# Side-chain replacements in a minibinder against a DUF664 protein

The target was a DUF664 domain-containing protein from Streptosporangiaceae.

Target sequence: MSGESKAVERETLLGYLDSQRKHVLGILDGLGEGDLRKAVLPSGWSPRDLVHHLTWSEVLWFRGAMAADRQVIDTLVAGEFGWKVPEEFSGADVLARYRQTIEQSNRVIGATAIDAVLAWWPTKMFGSGSWRLGSLREVLMHVIVDTATHAGQLDAVRELIDGRQWLVNDDRPAADH

Starting binder: SSSFDEQIAAMERKLQNALDYIRANPDDPDNAVRGRKFLLIMFGRPGFRAEESPLWQEILDAIQ

This is the structural model for those sequences.
Amino acid sequence: MSGESKAVERETLLGYLDSQRKHVLGILDGLGEGDLRKAVLPSGWSPRDLVHHLTWSEVLWFRGAMAADRQVIDTLVAGEFGWKVPEEFSGADVLARYRQTIEQSNRVIGATAIDAVLAWWPTKMFGSGSWRLGSLREVLMHVIVDTATHAGQLDAVRELIDGRQWLVNDDRPAADH
Amino acid sequence: SSSFDEQIAAMERKLQNALDYIRANPDDPDNAVRGRKFLLIMFGRPGFRAEESPLWQEILDAIQ
Repeated sequence: MSGESKAVERETLLGYLDSQRKHVLGILDGLGEGDLRKAVLPSGWSPRDLVHHLTWSEVLWFRGAMAADRQVIDTLVAGEFGWKVPEEFSGADVLARYRQTIEQSNRVIGATAIDAVLAWWPTKMFGSGSWRLGSLREVLMHVIVDTATHAGQLDAVRELIDGRQWLVNDDRPAADH
Repeated sequence: SSSFDEQIAAMERKLQNALDYIRANPDDPDNAVRGRKFLLIMFGRPGFRAEESPLWQEILDAIQ
């Protein structure tokens, strides 16, 4: 596969990921702090919790696994990730951190060949062994699936909170279209 | 309530079933692949915090 063809493939997969990131942010647009913290399902998670998870998923796979950022690895090994959001972080704080993380992920993705092997594997979380996600291609597919699944969960949660549905009630300025 | 407790128990049963299979079939060459893929999936399940179960570590130890 040529270098140009690999770059097109990488940009195509990034486009699918970016579409789902925009879905996540868009379905939560207009929710106040109380609703961002609201658990409407018996399993007890809120939109704030789920966006926090998506943030750490991107940190883990791009800055950690693909880029081997030392500070990120130290944080992950110390166990400072997961679904639990520190009490002091508002829903707005979590959303802002997700947006910042997207920008950081995109810098890693843009600097990495689609077939590049992971620079670091999260052994503490998922064990050692011969098999792991093999390249940026597989990492992008995993993060796309994770983000899209959670975007669908947020669609249902949003509808339960106030009836809003994705793309039916989009009132953002035309420049965002 | 009892519905959420049942879901937690079902989640832990899935972890236990995975561990039981690996222990019963130590020569299965796919244990490490299957086990890691299972843990990746379980990590994505909101509300269950499967990575905090003691069974999570037992599975990791079994597929090392």

All structures and binding effects described here were predicted by computation, not measured.

## 1. Q7F + R36F

Binder Q7 had no steady contact, while R36, in helix 2, hydrogen-bonded to the backbone of target F126, G127 and W131. The calculation strongly favored the pair, which became the working design. F7 rested on target S43, and F36 lay among W121, F126, W131 and L133. That hydrophobic cluster probably suited a ring better than a charge, although F7 may have contributed.

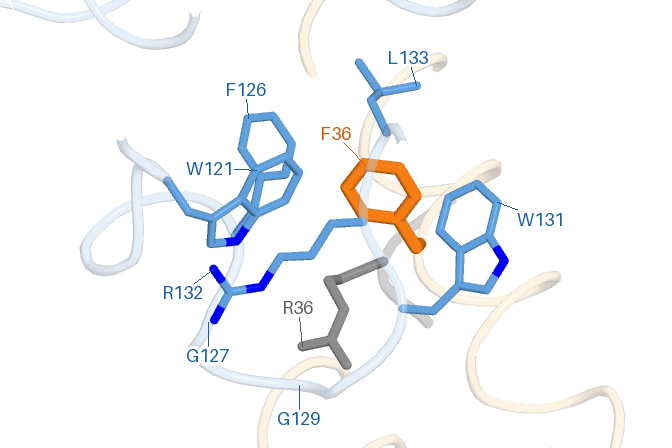
R36F near target W121, F126, W131 and L133, with the old side chain gray, the new one orange and target residues blue. Here and below, any dashes link polar atoms that lie close in one sampled model; the text follows the consensus of the predictions, so the two can differ.

## 2. F4E + V33E + F43E

Binder F4 touched target S43, V33 touched W131, and F43 contacted H53, L60, M125 and F126. The replacements were plainly favored and carried forward. E4 met target G44, E33 stayed on W131, and E43 retained M125 while hydrogen-bonding through its backbone to W83. Binder I63 also gained a backbone hydrogen bond to target S130. These bonds may have outweighed the lost aromatic packing.

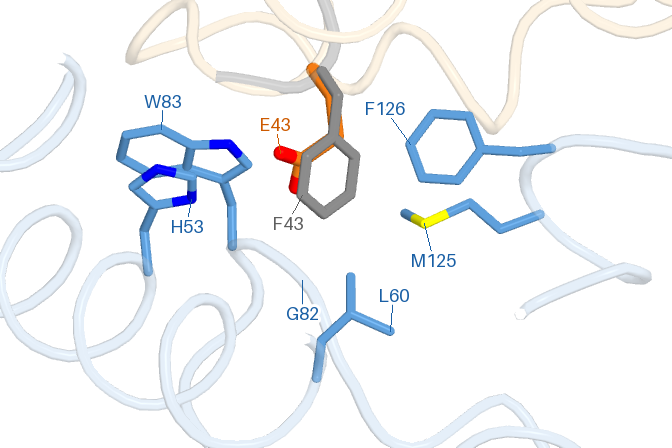
F43E near target H53, W83, M125 and F126.

## 3. E33V + F36R

Binder E33 lay against target W131, and F36 occupied the adjoining hydrophobic cluster. Restoring the starting residues was strongly disfavored, and no reliable pose emerged. Since V33 had accompanied the gain in step 1, losing the F36 ring was the likelier cause.

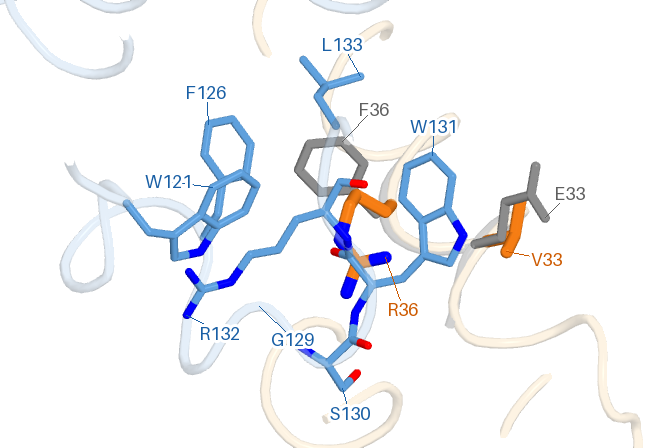
F36R + E33V overlaid on the earlier pose, near target W121, F126 and W131.

## 4. E33P + R45G

Binder E33 contacted target W131, whereas loop residue R45 only grazed W83. The calculation heavily disfavored this variant and could not place it with confidence. Proline may have distorted helix 2, or glycine loosened the loop.

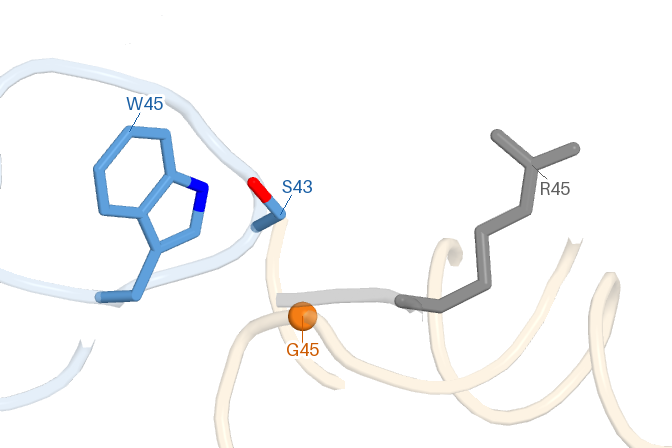
R45G overlaid on the earlier pose, near target S43 and W45.

## 5. P46A + R49K

In the binder loop, P46 nestled against target W45, W83, H150 and Q153, and R49 touched K84. The calculation was essentially indifferent, so the working design stood. A46 kept only W45 and W83, while K49 reached W83 and K84. A small side chain apparently sufficed at 46, unless lysine offset a loss.

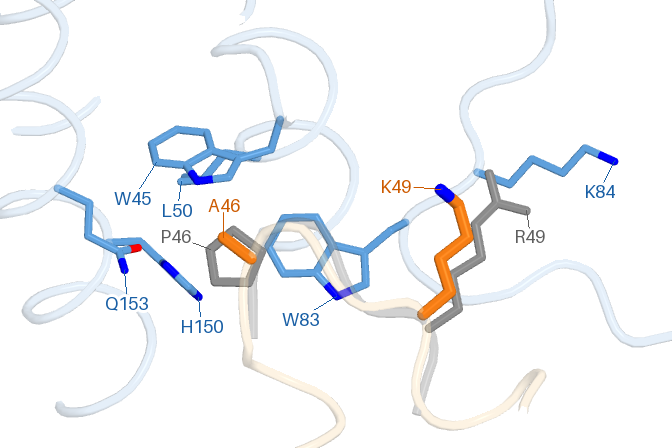
P46A + R49K near target W45, W83, K84 and H150.

## 6. A32W + P46I

Binder A32 brushed target S130 and W131, and P46 sat against W45 and W83. The pair was strongly disfavored, yielding no dependable pose. Both replacements added bulk, and either could have crowded the interface.

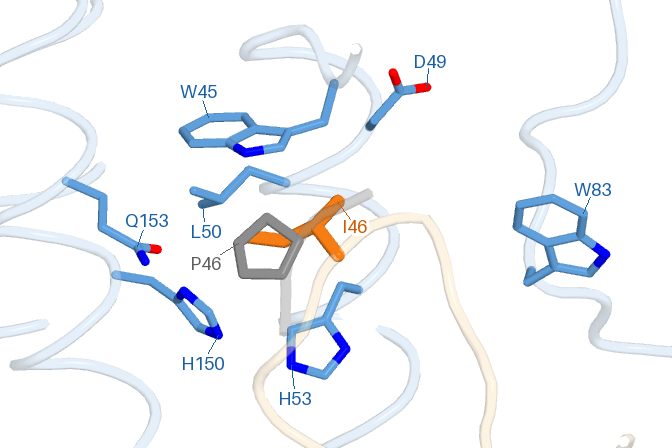
P46I near target W45, H53, W83 and H150.

## 7. E4L + G44I + P46V

Binder E4 touched target G44. The binder's own G44 made a backbone hydrogen bond to target H150, which P46 also contacted. This combination was sharply disfavored, and its placement was uncertain. Branched side chains at 44 and 46 may have kept the backbone from approaching H150.

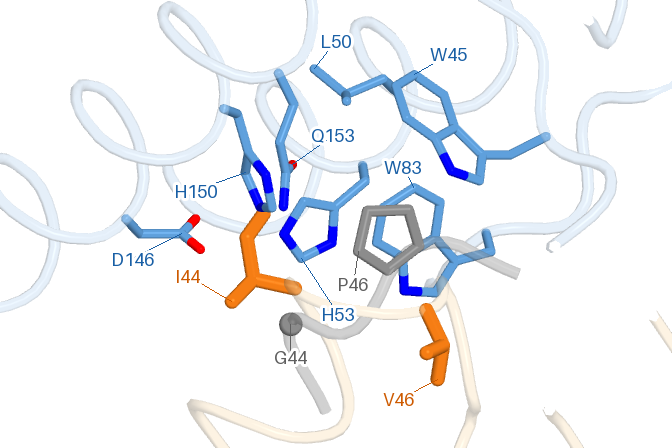
G44I + P46V overlaid on the earlier pose, near target W45, W83 and H150.

## 8. L40K + P46L + Q64S

Binder L40 packed against target W61, F126 and H142, P46 against W45 and W83, and Q64 lightly against S128 and S130. The calculation strongly disfavored the set and found no convincing pose. Burying lysine among aromatic rings was probably costly, as extra bulk at 46 may have been.

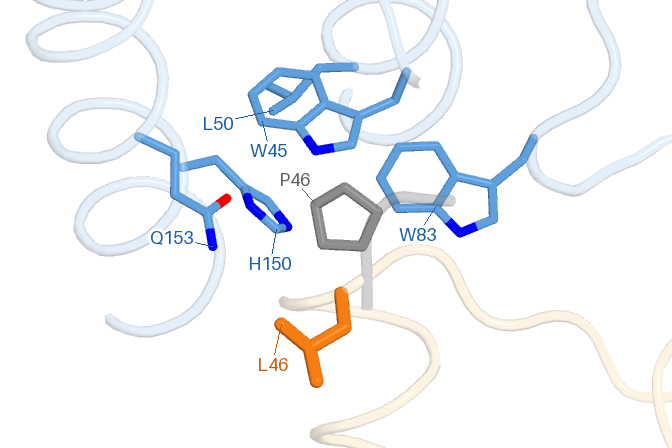
P46L overlaid on the earlier pose, near target W45, L50 and W83.

## 9. L40M + R45Q + R49D + E51I

Binder L40 contacted target W61, F126 and H142. In the loop, R45 grazed target W83, R49 touched K84, and E51 grazed M125. Plainly favored by the calculation, this variant became the working design.

M40 kept leucine's partners, and Q45 and D49 made only glancing contact. I51 packed against target F81 and M125, while binder E43 shifted from M125 to F81. The new hydrophobic packing at 51 was a plausible source of the gain, as was removing positive charge near target K84.

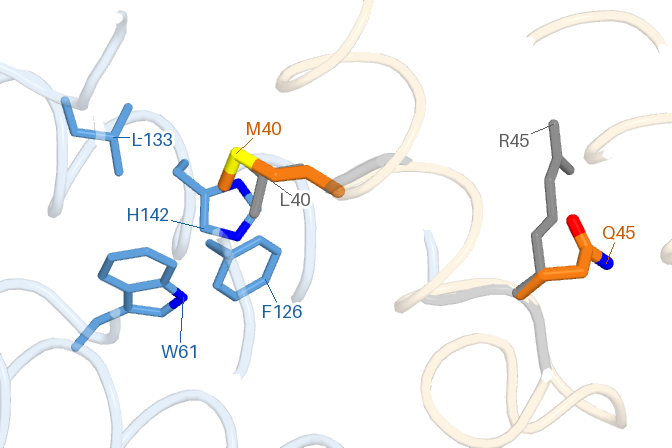
L40M + R45Q, with target W61, F126, L133 and H142.

## 10. M40L + W56F + I63L

Binder M40 lay against target W61, F126 and H142. In helix 3, W56 touched target F126 and hydrogen-bonded to the M125 backbone, while the I63 backbone bonded to S130. The variant was neither favored nor disfavored, and was not adopted. Of these interactions, only the W56 hydrogen bond disappeared, and binder E43 gained contact with target F126. That bond therefore seemed dispensable, and leucine about as suitable as methionine at 40.

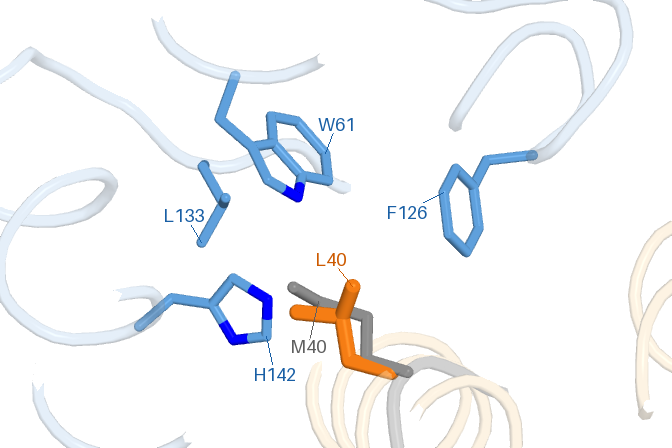
M40L near target W61, F126, L133 and H142.

## 11. K37R + M40A + E43G + F48A

Binder K37 touched target W131, M40 contacted W61, F126 and H142, E43 engaged F81 and W83, and F48 skimmed W83. The calculation disfavored these replacements by a wide margin. A40 kept only F126, R37 and G43 made marginal contacts, and A48 had no steady partner. Binder I51 also lost its packing. The smaller side chains probably left the interface underfilled, even though binder F36 now reached target W61 and H142.

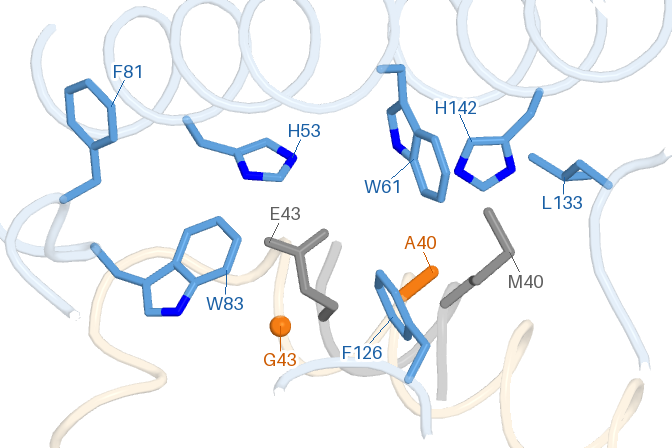
M40A + E43G near target W61, F81, W83 and F126.

## 12. E43F + Q45M + D49G

Binder E43 contacted target F81 and bonded through its backbone to W83. Q45 brushed W83, and D49 brushed G82, W83 and K84. The set was strongly disfavored. F43 added contacts with target H53 and M125, and M45 gained a backbone bond to W83, but G49 disengaged and binder P46 lost target Q153. The contacts did not readily explain so large a decline.

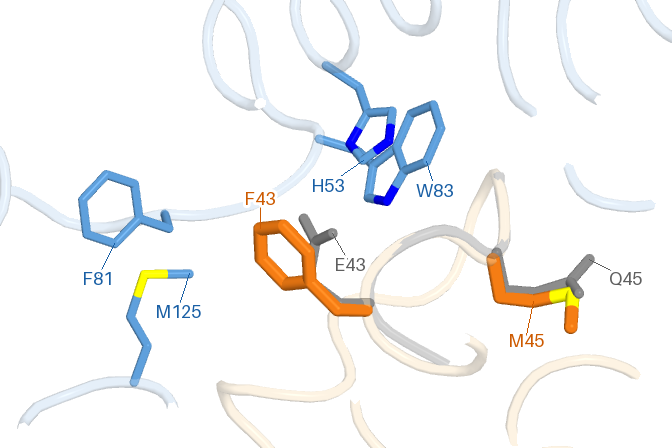
E43F + Q45M near target H53, F81, W83 and M125.

## 13. E4A + F7K + P46R + I63N

Binder E4 and F7 touched target G44 and S43, respectively, and the I63 backbone bonded to S130. P46 was enclosed by target W45, L50, W83, H150 and Q153. The variant was heavily disfavored, with no trustworthy pose. A long, charged arginine likely fitted poorly at 46, although the other replacements could share responsibility.

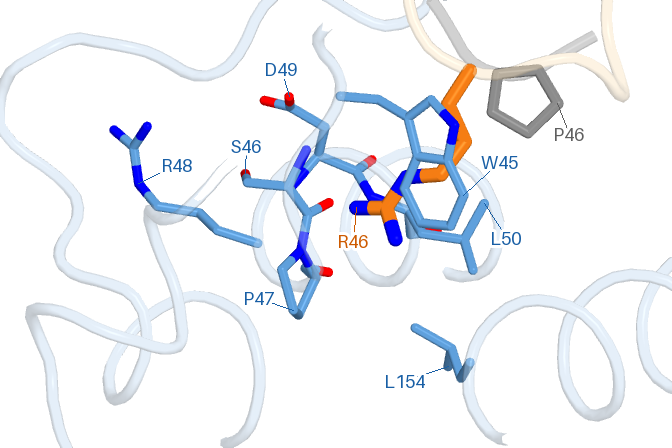
P46R overlaid on the earlier pose, near target W45, D49 and L50.

## 14. S3D + P46F

Binder S3 grazed target P42, and P46 filled the pocket lined by W45 and W83. The calculation strongly disfavored the pair. The pose shifted: D3 met target G44, F46 made only a backbone bond to W83, and binder F36 lost target F126 and L133. The ring at 46 was probably too large and displaced the binder.

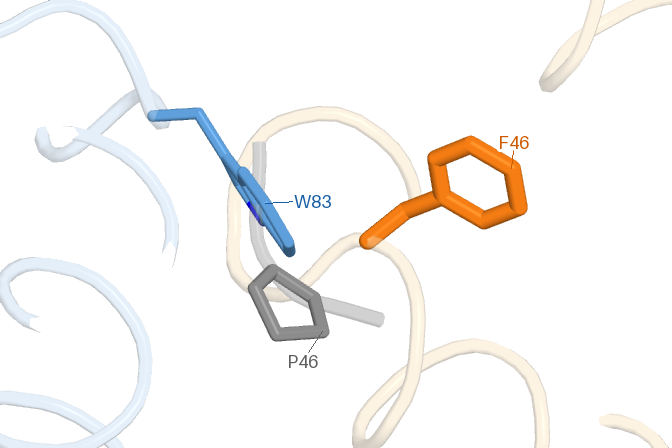
P46F near target W83, with the old binder overlaid on the new pose.

## 15. F7M + A32L + E33Y

Binder F7 rested on target S43, A32 skimmed S130 and W131, and E33 lay against W131. These replacements were markedly disfavored and left the pose unresolved. Crowding near W131 was one possible cause, consistent with step 6.

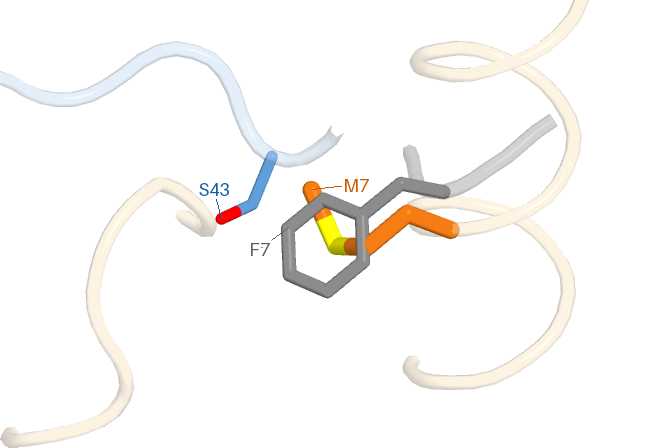
F7M near target S43.

## What the predictions favor

The best design came from step 9 and carried the replacements of steps 1, 2 and 9. It was strongly favored over the starting binder, with a confidently predicted interface.

Final binder: SSSEDEFIAAMERKLQNALDYIRANPDDPDNAERGFKFLMIMEGQPGFDAIESPLWQEILDAIQ

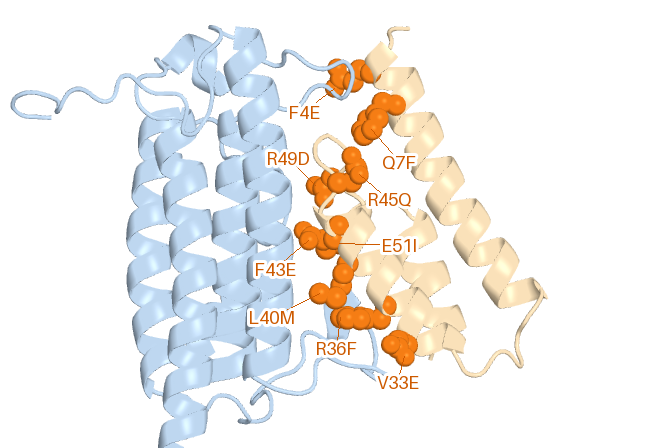
The final complex, with the target pale blue, the binder pale orange and side chains differing from the start as orange spheres.

The predictions favor hydrophobic packing around target F126: phenylalanine at binder position 36, methionine or leucine at 40, and an aromatic residue at 56. They also favor isoleucine at 51 against target F81 and M125, glutamate at 43 beside F81, and phenylalanine at 7 on S43. Binder position 46 appears to need proline or alanine against target W45 and W83, with glycine at 44 close to H150.

The features to avoid are larger residues at binder positions 32, 44 and 46, positive charge at 36 or 40, truncation at 40 and 43, and proline at 33. Because every step combined replacements, these preferences remain inferences.